The starting design is a 66-residue helical minibinder set against 5-formyltetrahydrofolate cyclo-ligase from Mycoplasmoides.

Target sequence: MDKNALRKQILQKRMALSTIEKSHLDQKINQKLVAFLTPKPCIKTIALYEPIKNEVTFVDFFFEFLKINQIRAVYPKVISDTEIIFIDQETNTFEPNQIDCFLIPLVGFNKDNYRLGFGKGYYDRYLMQLTRQQPKIGIAYSFQKGDFLADPWDVQLDLIINDE

Starting design: SNPERARELVEEYARVAKTKRQISAGIIFMRSFVQQARETGDPEATGREMAERLAGLIEEVRRANQ

The two are predicted to dock like this:
């Protein structure tokens, strides 16, 4: 299975989602995100992402849940060709082990919870710094599942939350 | 499908939820599913989906509260 061909195929499907379809899928995934966080009071700082290329979008009730429960959102910032850091809205940098949970964007995922990204390895390198077994959660639509072999050093995700 | 199933699960969730996070999740869930029912015009399908999610959440909250 050619990873570049699989990326193109999945991205075409994702870009083809209608506004109505996407809204329904996003609502369902966001409801599952609230359910995921509900029994986990140790999650007080969560890594989100800014959606690109029609990625799963976080919706208003999810941000309301975070605000009510004083859960801080931090976001990736690219700082080189190969590296990201995480910052909050006041541009404070958070060390990897200051973040309790990671919601991770992807192009694809396989049956073993490995992600297919854009090929730059940002998350794989970043997540290798984690030492507290923080949850690493892939966020995807169910059609983003594909067949591919992970590289030996790729980071395995703990869970995929999707619309299934 | 049992139309009273969703009501039973809402009542059970209210009994098991103890923390601010657990309580606020229940409120947000109800509002999100009410809005979904209005947008889709299909309250029975929405009720079945809500029941499925609440049943799962109840089990997780019980485990967390042990």
């Amino acid at each position: 299975m050619d990873k570049n061909a699989l990326r193109k195929q999945i991205l075409q499907k994702r870009m083809a989602l209608s506004t109505i379809e996407k809204s329904h899928l996003d609502q369902k995934i966001n409801q599952k995100l609230v359910a995921f966080l509900t029994p986990k009071p140790c999650i007080k700082t969560i890594a989100l992402y800014e959606p690109i290329k029609n990625e799963v979008t976080f919706v208003d009730f999810f941000f309301e849940f975070l605000k009510i429960n004083q859960i801080r959102a931090v976001y990736p910032k690219v700082i080189s060709d190969t590296e990201i850091i995480f910052i909050d809205q006041e541009t404070n940098t958070f060390e990897p082990n200051q973040i309790d949970c990671f919601l991770i964007p992807l192009v694809g995922f396989n049956k073993d919870n490995y992600r297919l990204g854009f090929g730059k390895g940002y998350y794989d390198r970043y997540l290798m710094q984690l030492t507290r077994q923080q949850p690493k959660i892939g966020i995807a639509y169910s059609f983003q599942k594909g067949d591919f072999l992970a590289d030996p050093w790729d980071v395995q995700l703990d869970l995929i939350i999707n619309d299934e | 499908s049992n139309p009273e199933r969703a009501r039973e699960l809402v009542e059970e969730y209210a009994r098991v939820a103890k923390t601010k996070r657990q309580i606020s999740a229940g409120i947000i869930f109800m509002r999100s599913f009410v809005q979904q029912a209005r947008e889709t015009g299909d309250p029975e399908a929405t009720g079945r989906e809500m029941a499925e999610r609440l049943a799962g959440l109840i089990e997780e909250v019980r485990r967390a509260n042990q």

The binder's second helix lies across two target helices, one bearing Gln31, Val34 and Thr38, the other Phe61, Glu64 and Phe65. Its third helix runs alongside, from the target's Lys28 to Pro39 in the adjoining loop. All structures and binding effects here are model predictions, and experiments might show otherwise. Each step mutates the incumbent, the best binder so far, and only an improvement is carried forward.

The first step pairs R21L with F33E. Binder Arg21 hydrogen-bonds to the target backbone at Leu37, Lys40 and Ile43 and lies against Thr38, Pro41, Phe65, Asn69 and Ile71, while binder Phe33 rests on target Gln31. The variant is a far poorer predicted binder. It cannot be placed reliably on the target, and neither mutation can be singled out.

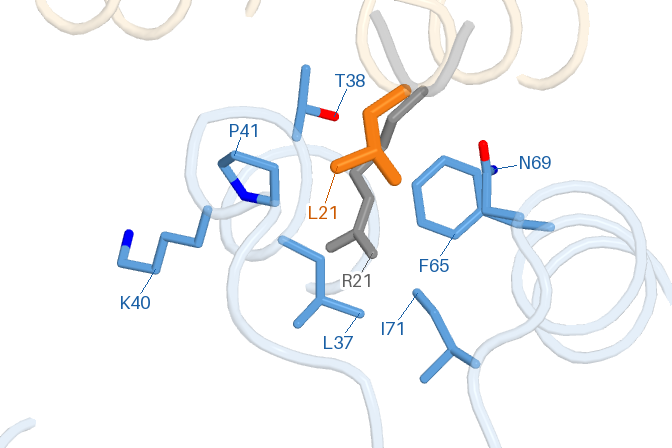
R21L beside target Leu37, Thr38, Lys40 and Phe65, with the old side chain gray, the new one orange and target residues blue. Here and below, any dashes link polar atoms that lie close in one sampled model; the text follows the consensus of the predictions, so the two can differ.

R21K alone alters the same loop-bound arginine while keeping its charge. The calculation strongly disfavors it. Lysine still touches target Thr38, Phe65 and Asn69, but its side chain bonds only to the backbone of Lys40. In this background, arginine's broad guanidinium group may matter because it can reach several carbonyls at once.

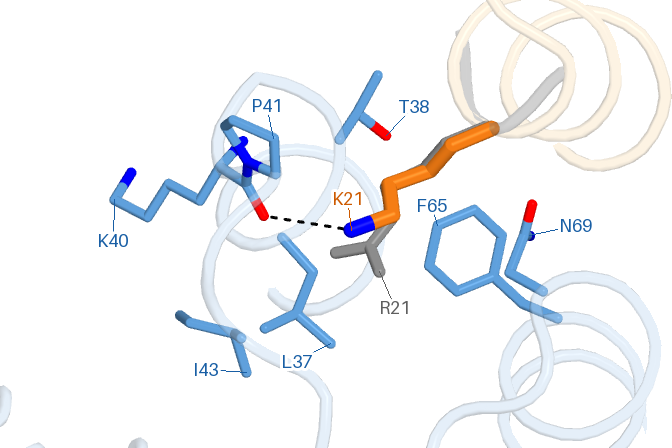
R21K near target Leu37, Lys40, Ile43 and Asn69.

F33Y adds a hydroxyl to the ring that rests on target Gln31. It is predicted to be beneficial and enters the incumbent. Tyrosine keeps the same contact, while binder Arg53 exchanges one like-charged target neighbor, Lys28, for another, Lys32. Neither observation clearly explains the gain.

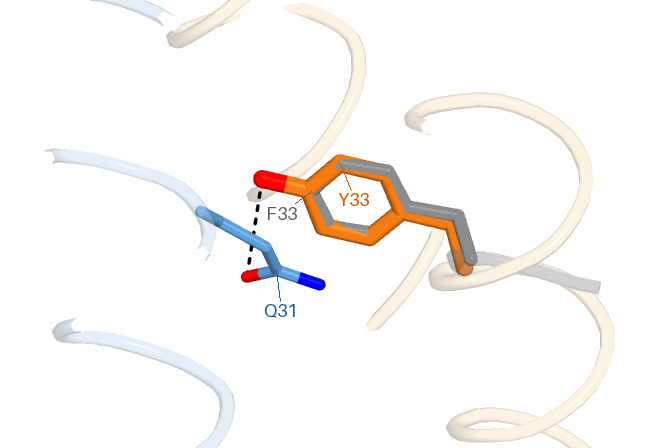
F33Y beside target Gln31.

Next come R21S, A25M and F29Y. Binder Arg21 holds the target loop, Ala25 sits on target Thr38, and Phe29 covers target Gln31, Val34 and Ala35. By the model, this variant is much less likely to bind. No dependable arrangement of the complex emerges. Lost reach at position 21 and crowding at 25 are both plausible, but the effects cannot be separated.

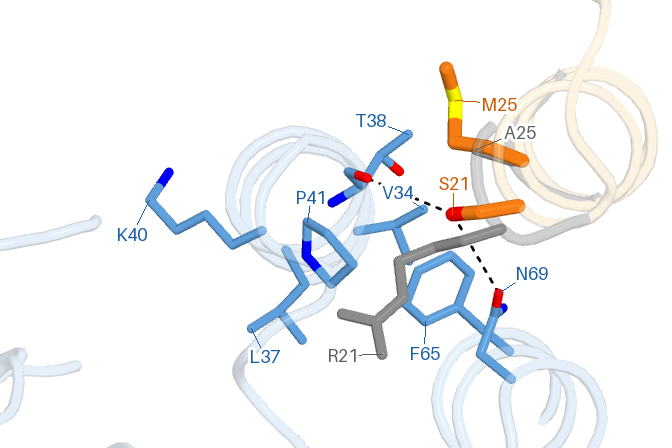
R21S and A25M among target Val34, Thr38, Lys40 and Phe65.

S32F and V61Y introduce aromatic rings. Binder Ser32 hydrogen-bonds to target Gln31, makes a main-chain bond with Gln27 and touches Phe61; binder Val61 only grazes target Thr38. The pair is predicted to be strongly deleterious. The phenylalanine meets target Gln27 and Phe61 and the tyrosine meets Thr38, but the serine's hydrogen bonds vanish, as does the one from binder Gln36 to target Gln31. The rings may be too bulky to preserve the fit.

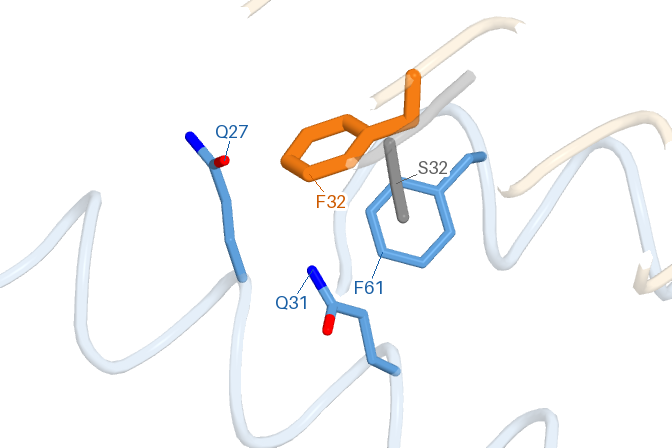
S32F with target Gln27, Gln31 and Phe61.

K20R is combined with E49N. Binder Lys20 leans on target Ile68 and bonds to its backbone, and binder Glu49 lies against target Lys28. A much poorer predicted binder results. The arginine touches Ile68 without the hydrogen bond, and the asparagine hardly reaches Lys28. These modest changes leave the size of the drop unexplained.

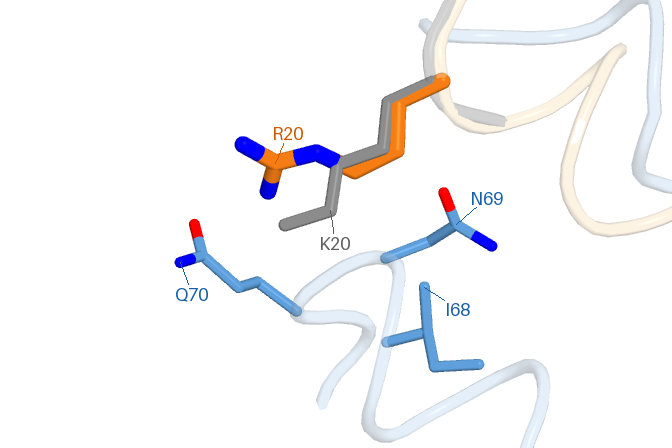
K20R near target Ile68, Asn69 and Gln70.

I28W and F29V redistribute bulk at the center of the interface, where the isoleucine lies on target Phe61 and Phe65 and the phenylalanine spans Gln31, Val34 and Ala35. The combination is heavily disfavored by the calculation. The binder's placement becomes uncertain, so new contacts cannot be assigned. Tryptophan may overfill its site, or valine may be too short for its own.

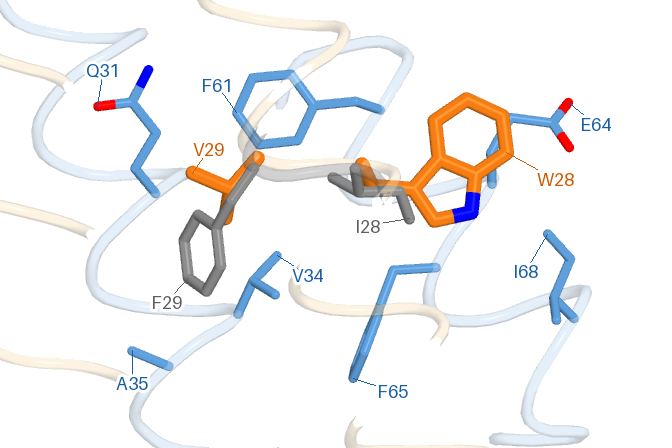
I28W and F29V facing target Gln31, Val34, Phe61 and Phe65.

The following step makes I23R, F29L and Y33F. Binder Ile23 has no lasting contact with the target, Phe29 covers target Gln31, Val34 and Ala35, and Tyr33 touches target Gln31. This is a better predicted binder, and it becomes the incumbent, undoing the earlier tyrosine. Leu29 keeps target Gln31 and Val34, Phe33 keeps Gln31, and Arg23 remains unengaged. Binder Ala25 now also meets target Phe65, and binder Ile28 meets target Glu64. The smaller leucine may let the helix settle closer, although its contribution is not isolated.

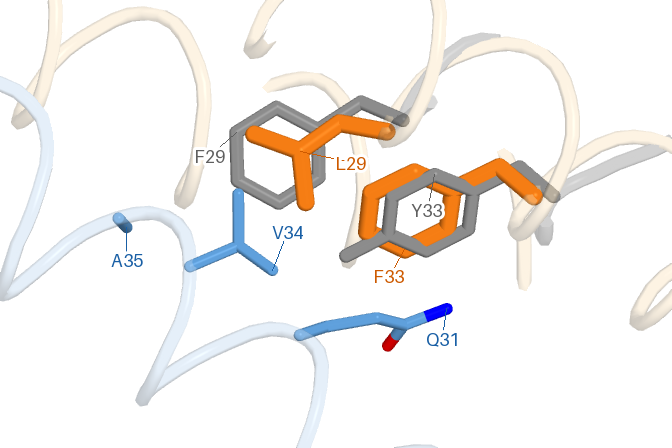
F29L and Y33F beside target Gln31, Val34 and Ala35.

E49Q removes the charge from a side chain that now only brushes target Lys28. The mutation is predicted to be neutral and is not kept. Glutamine makes the same marginal contact, suggesting that charge pairing here contributes little.

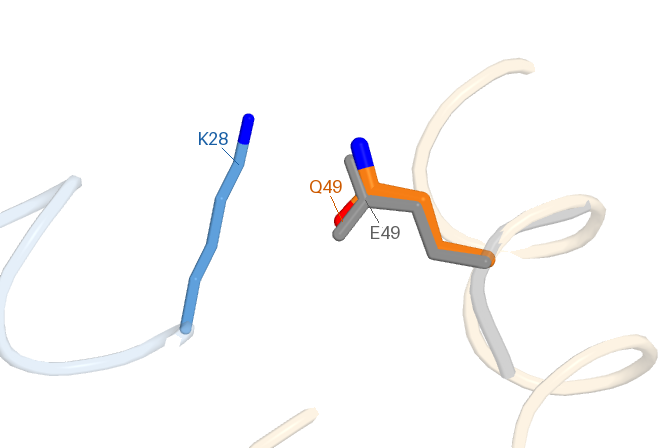
E49Q beside target Lys28.

In I28L with Q36E, the outgoing isoleucine touches target Phe61, Glu64 and Phe65, and the glutamine hydrogen-bonds to target Gln31. The variant is less likely to bind, by the model. Leucine loses Phe61, whereas glutamate retains the bond and also meets target His24. Poorer coverage of the aromatic patch could be responsible, as could the added charge; contacts gained elsewhere evidently do not compensate.

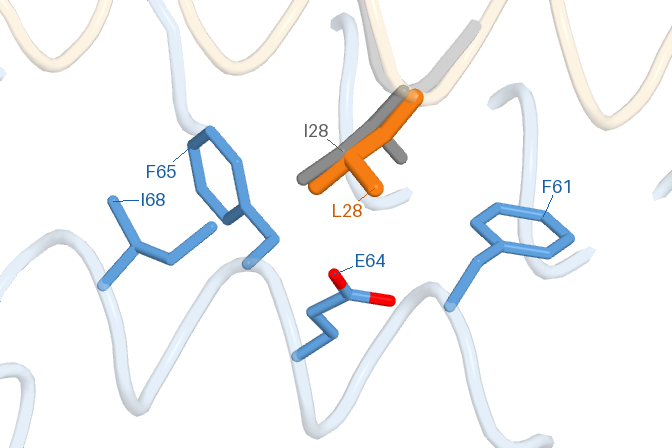
I28L with target Phe61, Glu64, Phe65 and Ile68.

M30V and R53L follow. Binder Met30 makes no persistent target contact, while Arg53 lies against the similarly charged target Lys32. The calculation favors the pair, and both join the incumbent. Val30 stays out of the interface, but Leu53 settles on target Gln31, Lys32 and Ala35, and binder Glu49 again rests on target Lys28. Trading electrostatic repulsion for nonpolar packing is the likeliest explanation, though Val30 could act through the binder's fold.

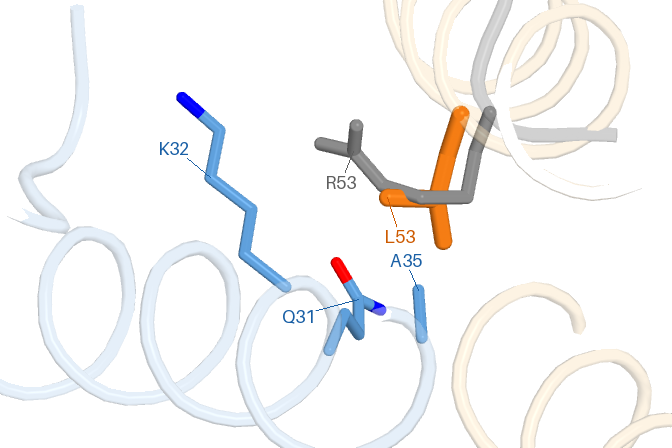
R53L facing target Gln31, Lys32 and Ala35.

R21K is now made in this incumbent, where the arginine still bonds to the backbone of target Leu37, Lys40 and Ile43. This time predicted binding is essentially unchanged, and arginine stays. Lysine bonds to both Leu37 and Lys40. The contrast with its earlier result suggests that the intervening mutations have made the interface less dependent on this side chain.

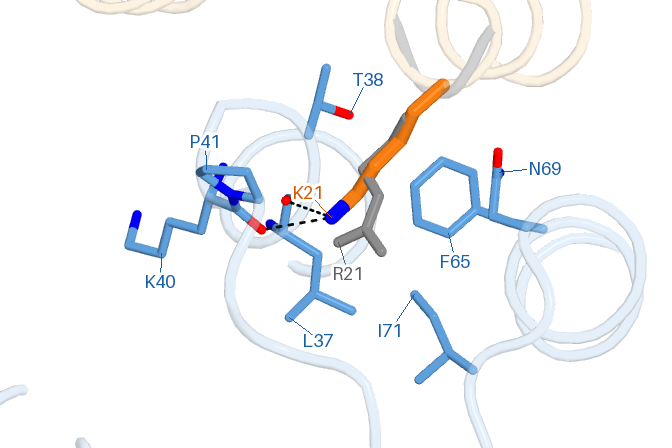
R21K among target Leu37, Thr38, Lys40 and Phe65.

K20P, Q35R and T46V arrive together. Of the binder residues replaced, only Lys20 steadily engages the target, at Ile68. The calculation neither favors nor disfavors the set, and the incumbent stands. Proline gives up Ile68 and just skims target Asn69, while Arg35 forms a salt bridge with target Asp60. The gain may offset the losses, or neither may count for much.

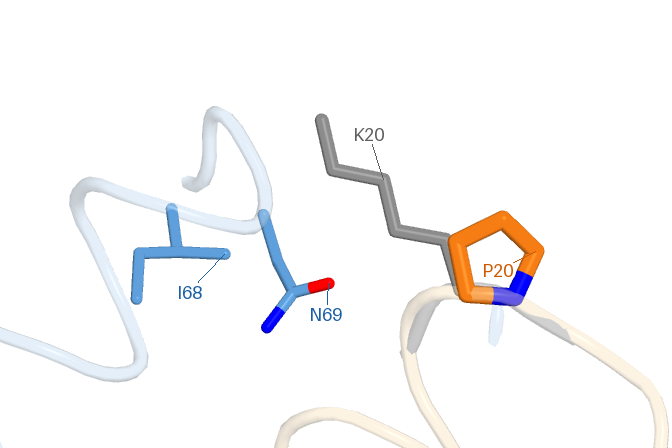
K20P near target Ile68 and Asn69.

S32V replaces the serine that hydrogen-bonds with target Gln27 and Gln31 and touches Phe61. By the model, the variant is about as likely to bind, so serine remains. Valine nestles against the same residues without those bonds, and binder Gln36 gains a bond to target Gln27. Compact nonpolar packing can apparently stand in for the hydroxyl.

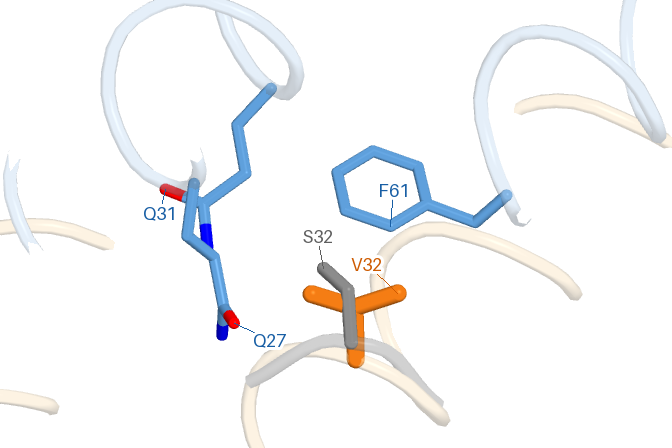
S32V with target Gln27, Gln31 and Phe61.

R21L, now on its own, replaces the arginine that both bonds to the target loop and lies along the surface beside it. The predicted effect is neutral, leaving the incumbent in place. Leucine makes no hydrogen bonds but still touches target Thr38, Pro41, Phe65 and Asn69. In this background, filling the site seems sufficient.

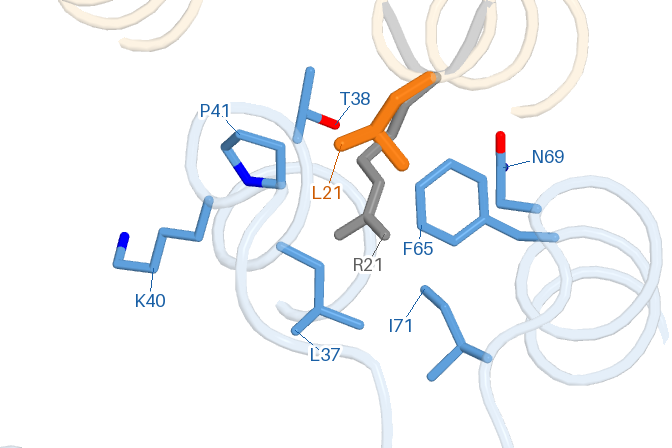
R21L among target Thr38, Pro41, Phe65 and Asn69.

A25I and S32Q enlarge two small residues: the alanine against target Thr38 and Phe65, and the serine beside Gln27, Gln31 and Phe61. Together they give a far poorer predicted binder. Isoleucine adds target Val34 and glutamine bonds to Gln27, yet binder Lys20 parts from target Ile68, and the main chain of binder Arg21 loses its bond to target Asn69. The extra volume may lever that end of the helix away.

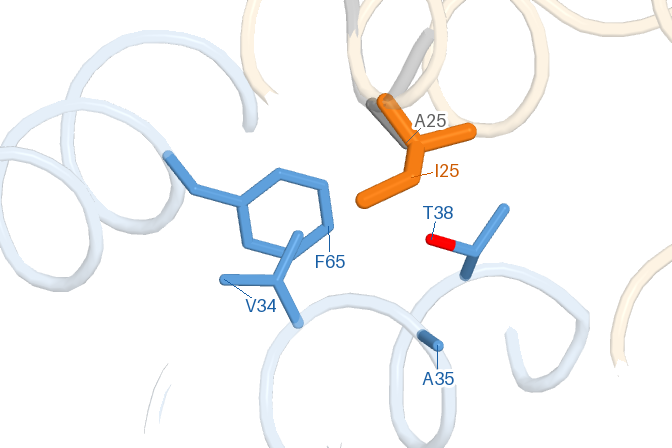
A25I facing target Val34, Ala35, Thr38 and Phe65.

R21E, E39S and V61R rearrange charge. Binder Arg21 donates hydrogen bonds to the target loop, whereas binder Glu39 and Val61 lightly brush target Gln27 and Thr38, respectively. The set is predicted to be severely deleterious. Glu21 touches only target Asn69, and the other new residues find no steady partner. A carboxylate probably suits neither the backbone carbonyls nor the nonpolar surface here, though the accompanying mutations may share the cost.

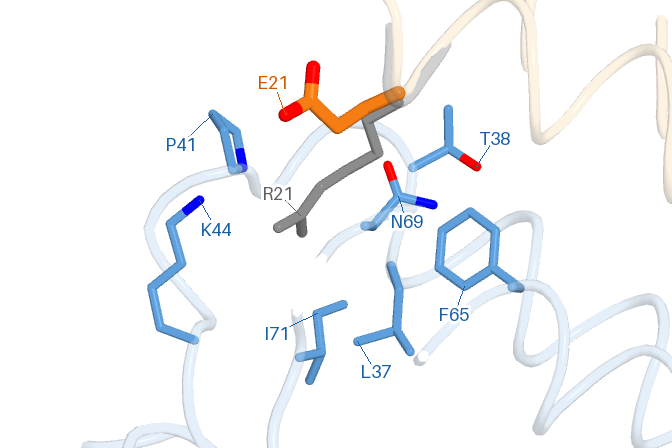
R21E near target Leu37, Thr38, Pro41 and Asn69.

A25G removes the methyl group resting on target Thr38 and Phe65. The calculation shows no real preference, and alanine is retained. Glycine makes only glancing contact with these residues and Val34, while binder Leu29 picks up target Ala35 and several outlying contacts shift. Smallness appears to matter more here than the methyl itself.

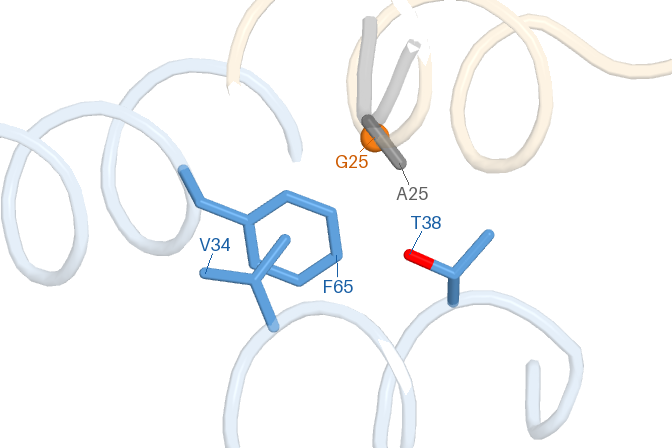
A25G beside target Val34, Thr38 and Phe65.

The best design overall carries I23R, F29L, M30V and R53L. It is a far better predicted binder than the start, with a confidently modelled interface.

Final design: SNPERARELVEEYARVAKTKRQRSAGIILVRSFVQQARETGDPEATGREMAELLAGLIEEVRRANQ

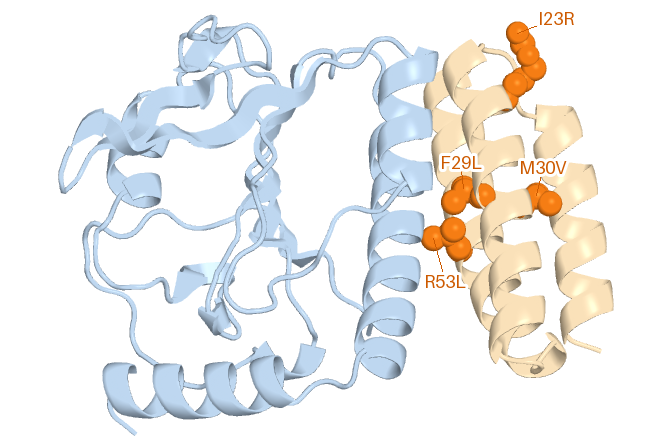
The whole final complex, with the target pale blue, the binder pale orange and side chains that differ from the start as orange spheres.

Against this target, the predictions favor a closely seated helix with moderately sized nonpolar side chains at its center: binder Ile28 on target Phe61 and Phe65, binder Leu29 on target Gln31 and Val34, and alanine or glycine at position 25. Binder position 32 suits a compact serine or valine, and 33 accommodates phenylalanine or tyrosine. Polar links flank this core, from binder Ser24, Arg31 and Gln36 to target Asn69, Glu64 and Gln31, respectively, though none is tested alone. On the third helix, the favored design presents leucine at 53 to target Lys32 and Ala35. Arginine is the most dependable choice at binder position 21, where it engages the target loop, although lysine and leucine serve about as well in the final background.

The predictions argue against negative charge at binder position 21, positive charge at 53, and added bulk at 25, 28 or 32, with the caution that each of these lessons comes from mutations made in combination.